# Reading a minibinder's interface with SUS1

The binder covers a mostly helical surface of SUS1, a transcription and mRNA export factor from Sistotremastrum, where nonpolar patches lie among charged side chains and short loops.

Target sequence: MSEGDATFIEIHKRFTEKGEWDKIITSLLERLNETGWVDSLRDKSKESARSMETLRFEKLMETLNPHAQGSVPEGVRAEFVEQIRKFLESQIE

The 63-residue starting binder: MIEPIIEFGAFLVAEGAYEDIRAELDSPEERERIRKDLRRYRRRMERLLRSLFEDIIEFARDQ

The two are predicted to dock like this:
């Protein structure tokens, strides 16, 4: 329980309208947090933002997104894909 | 297919990181510009995720 956790939960509430989808996304983000992915990106985001002469958020995301995509552990990616597959199968009935 | 979801997660992290250092970037004009950038990017991500979610559900129902 931390202030960062409270902020994270608040932002995620915007997706609670989607129900099961939000649960899957929350599970993924929690797994990524356990691996240090969130902490690593937070540090990189601050470093990049401080180094920009004029902070543009779109530019920040252009720098950050490739790193974020490439740093997802393969096992976590596989777990998430499997959760989506099972979710889709449950919707077919 | 998870790429938009990973990008959204990265956006949430970057938004929080910006809030942590906002005082260090102390320029009223820069803060307002960044706030507008954040709102625009958030709307874009929300639309992409909503569209992705609706497409996935539609695909599942057609199976």
């Amino acid at each position: 329980m931390s202030e960062g956790d409270a902020t994270f939960i608040e932002i995620h509430k915007r997706f609670t309208e989607k129900g099961e989808w939000d649960k899957i996304i929350t599970s993924l983000l929690e797994r990524l947090n356990e691996t240090g992915w969130v902490d690593s990106l937070r540090d990189k985001s601050k470093e990049s933002a401080r180094s920009m002469e004029t902070l543009r958020f779109e530019k920040l995301m252009e720098t950050l997104n490739p790193h974020a995509q490439g740093s997802v552990p393969e096992g976590v990616r596989a777990e998430f894909v499997e959760q989506i597959r099972k979710f889709l199968e449950s919707q077919i009935e | 297919m998870i790429e938009p979801i990973i990008e959204f997660g990265a956006f949430l992290v970057a938004e929080g990181a910006y809030e942590d250092i906002r005082a260090e970037l102390d320029s009223p004009e820069e803060r307002e510009r960044i706030r507008k950038d954040l709102r625009r990017y958030r709307r874009r991500m929300e639309r992409l995720l909503r569209s992705l979610f609706e497409d996935i559900i539609e695909f599942a129902r057609d199976q």

Every structure and outcome here reflects a computed view of the interface, not a laboratory measurement. Each trial edits the template, the best design so far, which changes only where stated. Residues belong to the binder unless marked as the target's.

## Helix 1 and accompanying helix 2 sites

In helix 1, I2 rests on target R77 and F80, and F11 on target F57 and M61. Does the I2M, F11E variant weaken or strengthen the predicted association?

It weakens it. Both positions keep their partners, and new contacts appear elsewhere. A charge beside nonpolar side chains may be costly, though the edits are not separated.

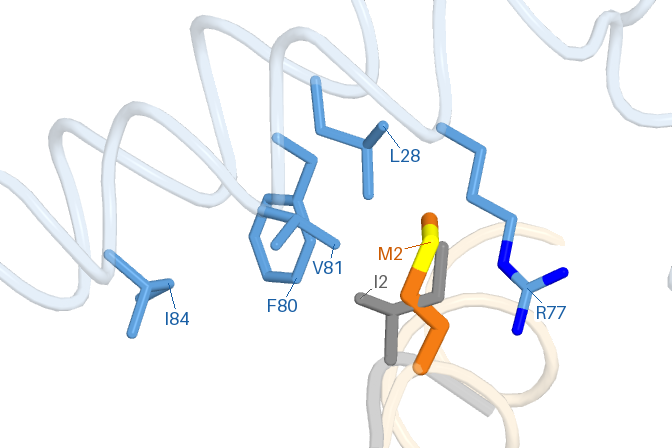
I2M near target R77 and F80, with the old side chain gray, the new one orange and target residues blue. Here and below, any dashes link polar atoms that lie close in one sampled model; the text counts only contacts that most of the models share.

I21 lies against target K46 and R50, while L52 in helix 2 grazes target W21. Compared with the template, does the I21M, L52Y version have improved binding?

No, predicted binding is on a par. M21 trades target R50 for target A49, and Y52 finds no lasting partner. D37 loses its salt bridge to target R56, apparently at little net cost.

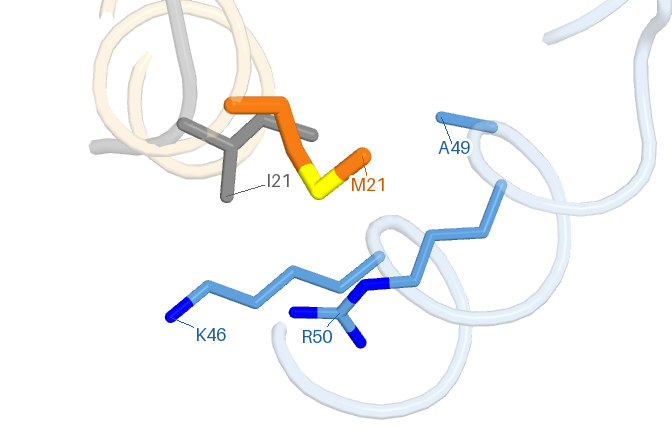
I21M beside target K46, A49 and R50.

L12 brushes target L29, and R42 in helix 2 has no regular partner. Suppose L12T and R42H are introduced: what happens to binding?

It is predicted to weaken. Neither new residue engages the target, so the contacts offer little explanation.

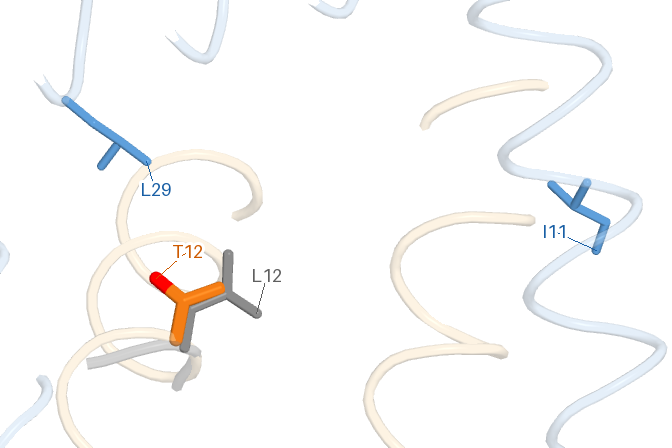
L12T near target I11 and L29.

V13 sits against target L41 and R42, and A14 against target F57. If a binder must at least match the template, does V13Y with A14L clear that bar?

No, it is predicted to fall far short. The binder can no longer be placed reliably, suggesting that one or both larger side chains do not fit.

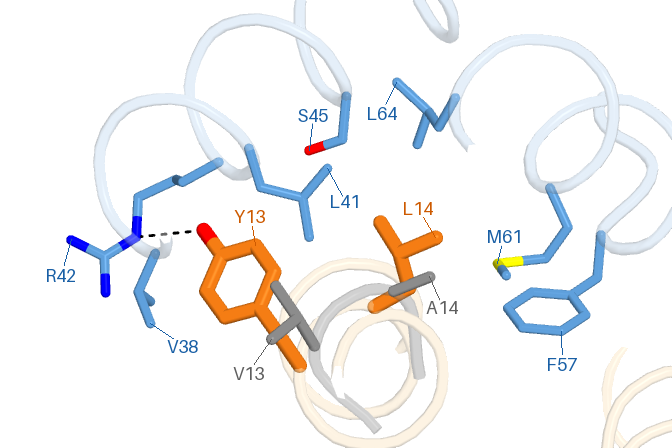
V13Y and A14L among target L41, R42, F57 and M61.

I2 meets target R77 and F80, and Y41 in helix 2 spans target F57, E58 and M61. Do I2V and Y41H sacrifice binding strength?

Yes, predicted strength drops. V2 adds target V81, but H41 retains only target F57, and the D37 salt bridge disappears. Reduced packing at position 41 is a plausible cause.

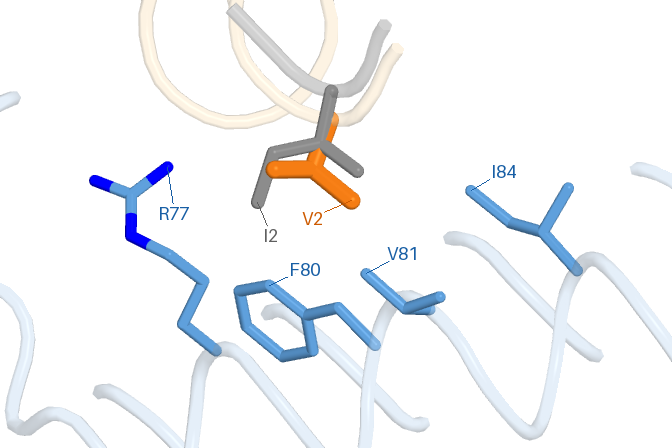
I2V beside target R77, F80 and V81.

E3 touches target Q69 and makes a backbone hydrogen bond to it, while L49 has no steady contact. Do E3I and L49P weaken or strengthen the association?

They weaken the modelled association. I3 preserves both interactions, but F53 leaves target W21 and the D37 salt bridge is lost. Proline may distort helix 2.

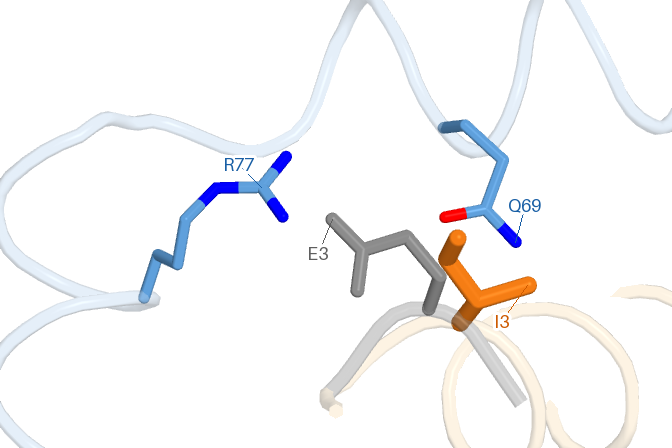
E3I near target Q69 and R77.

M1, just before helix 1, touches target I84, E3 meets target Q69, and R33 in helix 2 skims target T54 and R56. Does the M1K, E3D, R33N version improve on the template?

No, predicted binding declines sharply. No dependable arrangement of the complex emerges, so contacts cannot single out a cause.

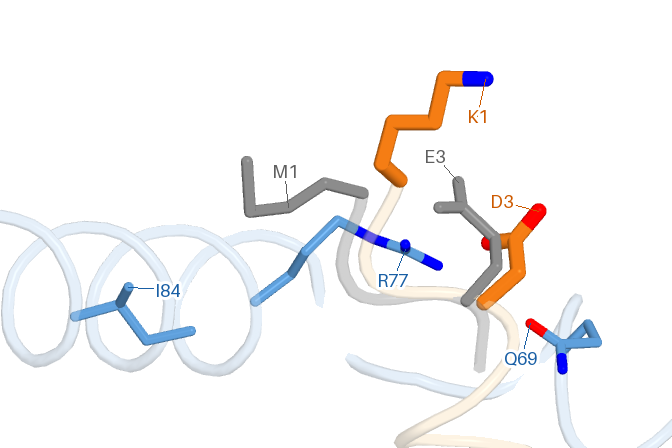
M1K and E3D with target Q69, R77 and I84.

E7 in helix 1 lies against target N65. Suppose E7R is introduced: what happens to binding?

It is expected to weaken. R7 only grazes target M61, N65 and Q69, and the D37 salt bridge goes. The longer, positive side chain seems to settle less well here.

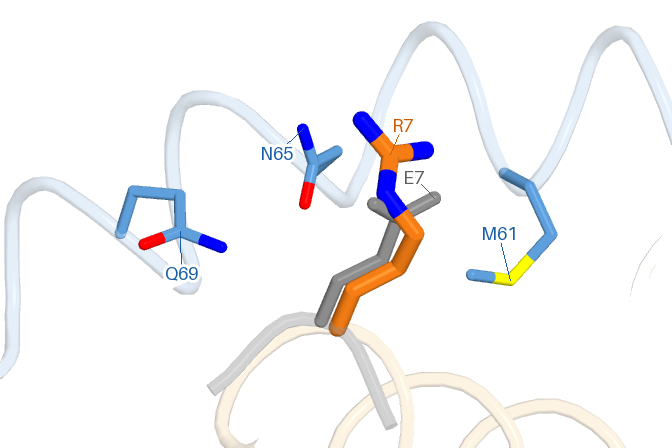
E7R near target M61, N65 and Q69.

## Charged contacts and the faces of both helices

In helix 2, E30 has no steady partner, while D37 pairs with target R56, touches target F57 and hydrogen-bonds to its backbone. Does E30D with D37P at least match the template?

No, it falls short in the prediction. P37 merely brushes target F57, and D30 stays unengaged. Proline cannot replace the carboxylate's polar bonds and may bend the helix.

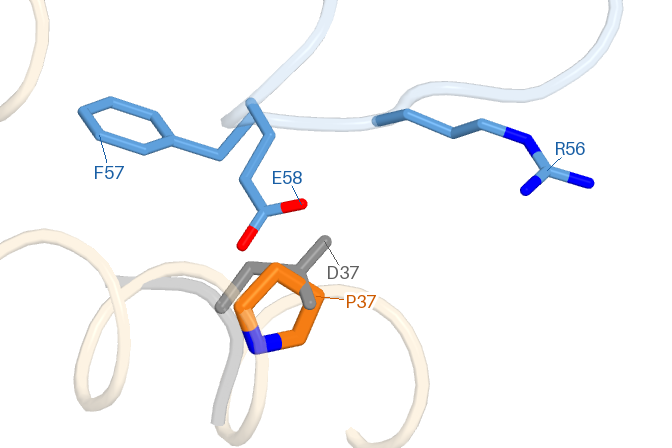
D37P beside target R56, F57 and E58.

L12 makes glancing contact with target L29, and L49 has no lasting target contact. Do L12Y and L49A sacrifice binding strength?

Yes, computed strength falls. Y12 hydrogen-bonds to target D22 and meets target I25 and L29, while the D37 salt bridge breaks. The added contacts do not explain the decline; perhaps L49 supports the binder's own fold.

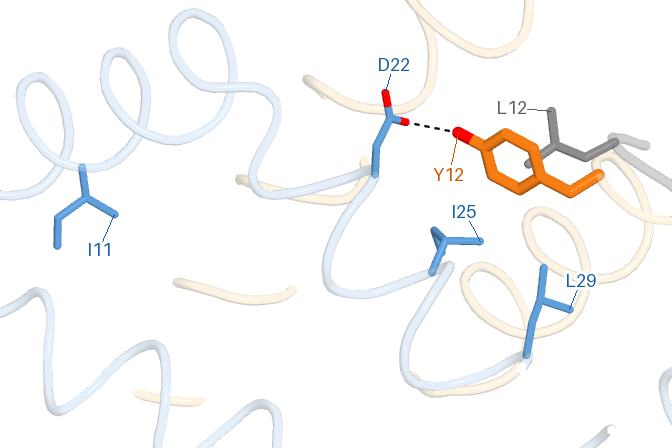
L12Y among target D22, I25 and L29.

F11 covers target F57 and M61, and D20 in helix 1 forms salt bridges with target R42 and K46. Do F11V and D20E weaken or strengthen the association?

They are predicted to weaken it. Both sites keep their partners, but D37 loses its salt bridge and hydrogen bond. Valine may fill the nonpolar patch less fully.

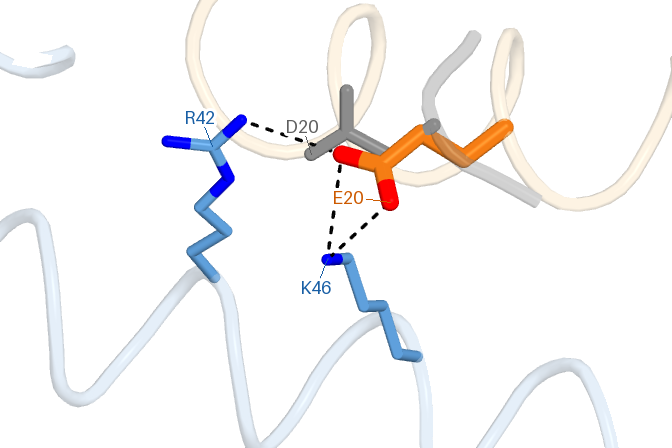
D20E beside target R42 and K46.

Late in helix 1, E24 pairs with target R50 and L25 has no steady partner; in helix 2, F53 leans on target W21. Does the E24K, L25F, F53K version have improved binding?

Yes, predicted binding improves, and all three edits enter the template. K24 and F25 make no lasting contact, but K53 lies on target F15 and W21, and R22 hydrogen-bonds to the backbone of target A49. Lysine's long chain and positive tip may suit those aromatic rings, though no edit can be credited alone.

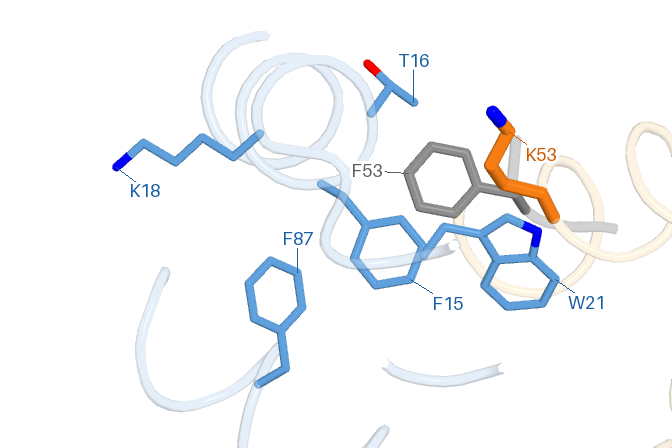
F53K near target F15 and W21.

## The nonpolar face of helix 1

I6 nestles among target W37, A68, Q69 and V72. Suppose I6Y is introduced: what happens to binding?

Modelled binding weakens. Y6 exchanges target W37 and A68 for target L28 and L32, while I2, A17 and I21 each lose a contact. The bulky ring may shift the helix.

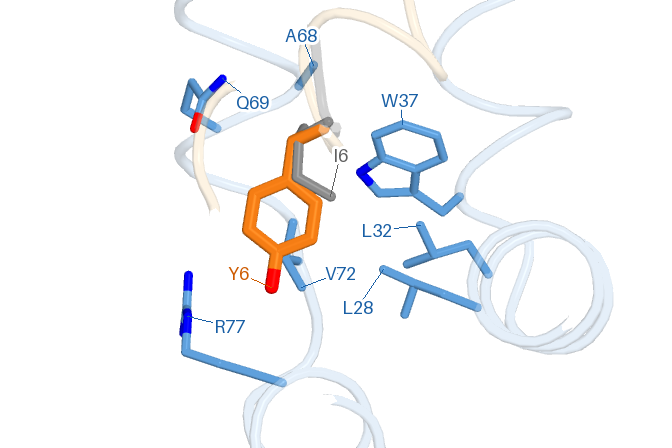
I6Y among target L28, L32, W37 and V72.

I5 touches target W21, I25, L28 and F80, I6 occupies its pocket by target V72, and K53 meets target F15 and W21. Is the I5M, I6T, K53Y variant at least as good as the template?

No, it is predicted to fall short. M5 keeps its partners, but T6 loses target V72 and Y53 loses target F15. These losses may outweigh new contacts made by K24 and F25.

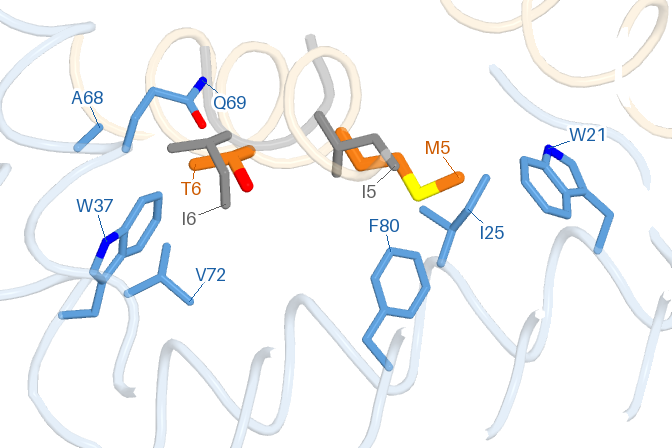
I5M and I6T near target W21, W37, V72 and F80.

F11 rests on target F57 and M61, and A17 on target S45 and K46. Do F11H and A17Y sacrifice binding strength?

Yes, predicted strength is lost. Both keep their partners and Y18 gains hydrogen bonds, but I21 separates from target K46 and R50, and D20 loses its bridge to target K46. Crowding by tyrosine or histidine's polarity could be responsible.

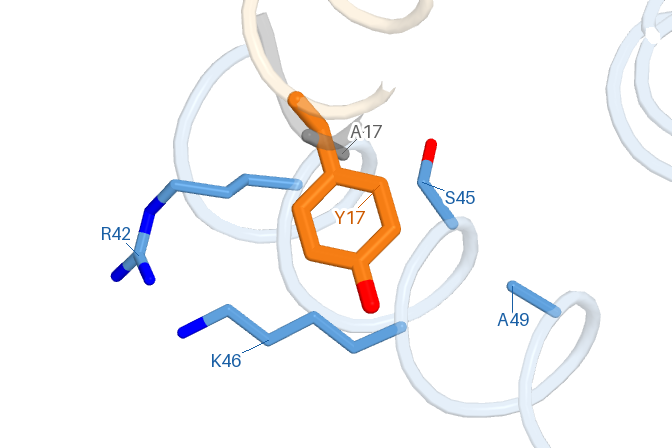
A17Y beside target R42, S45, K46 and A49.

## Helix 2 and the target loop

L38 in helix 2 contacts target F57. Does L38I weaken or strengthen the association?

It strengthens the predicted association and joins the template. I38 still meets target F57, and I2 gains target L28. The different branching may adjust how the helices sit, though the contacts reveal little.

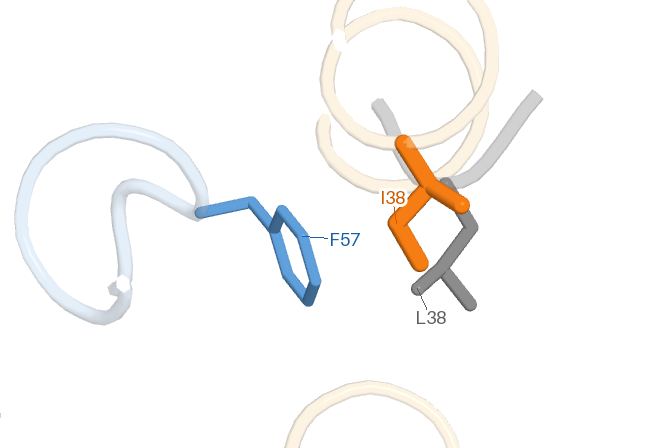
L38I beside target F57.

F11 covers target F57 and M61, R33 hydrogen-bonds to the backbone of target L55 near the like-charged target R56, and E58 has no steady partner. Does the F11Y, R33Y, E58K version improve binding?

No, computed binding declines. Y11 keeps both partners, Y33 touches and hydrogen-bonds to target R56, and K58 stays unengaged. The lost backbone bond or the added hydroxyl at position 11 may outweigh any relief of repulsion.

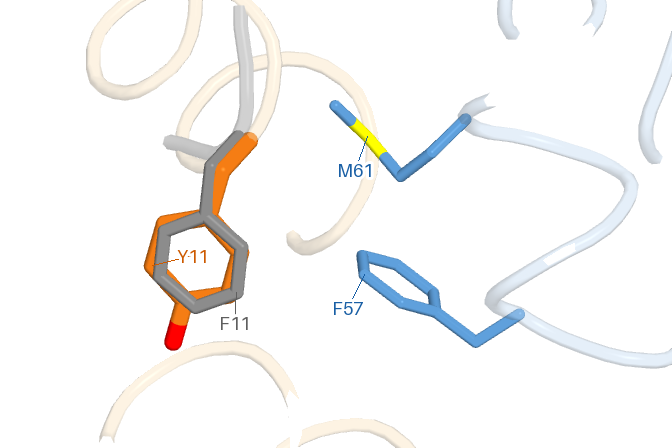
F11Y against target F57 and M61.

D37 now only skims target R56 and F57, and I57, late in helix 2, has no regular contact. Suppose D37E and I57L are introduced: what happens to binding?

It is predicted to improve, and both edits are kept. E37 forms a salt bridge with target R56 and bonds to the backbone of target F57, while L57 reaches target H12 and F15. Glutamate's reach and leucine's shape may each contribute.

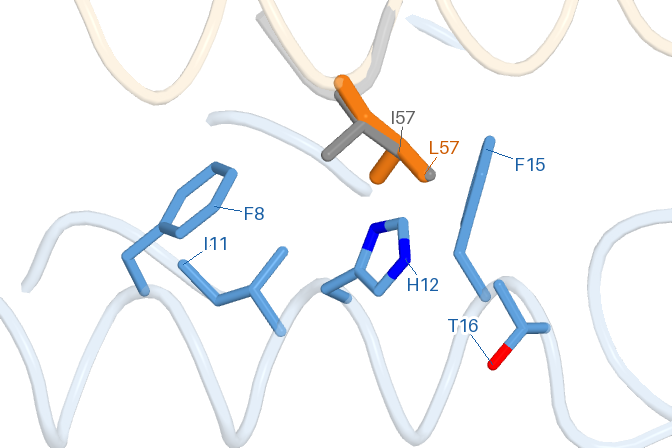
I57L near target F8, H12 and F15.

## What SUS1 asks of a binder

The best design carries E24K, L25F, D37E, L38I, F53K and I57L, and its predicted binding is far better than the starting design's.

Final sequence: MIEPIIEFGAFLVAEGAYEDIRAKFDSPEERERIRKEIRRYRRRMERLLRSLKEDILEFARDQ

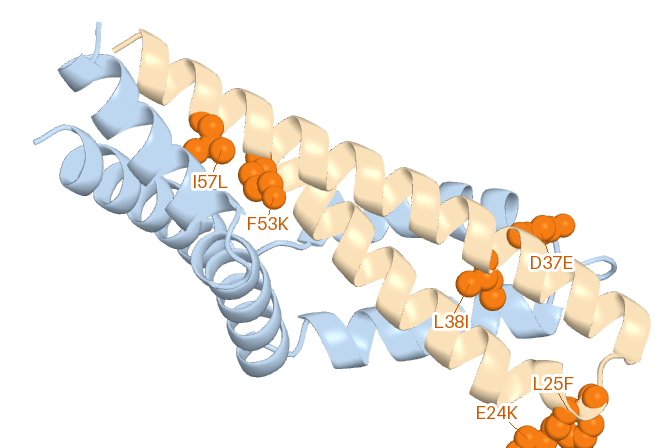
The final complex, with the target pale blue, the binder pale orange and side chains that differ from the start as orange spheres.

The predictions favor a closely fitted nonpolar face on helix 1: isoleucines at 2 and 5 against target F80, isoleucine at 6 by target V72, and phenylalanine at 11 over target F57 and M61. Every replacement of F11 fares worse, though always alongside other edits. Compact side chains appear preferable at 13, 14 and 17.

On helix 2, they favor glutamate at 37 for target R56, isoleucine at 38 and tyrosine at 41 around target F57, lysine at 53 by target F15 and W21, and leucine at 57 by target H12 and F15. They argue against helical prolines, arginine at 7, tyrosine at 6 and extra bulk at the compact sites. Most of these preferences come from combined edits, and added contacts alone do not ensure better predicted binding.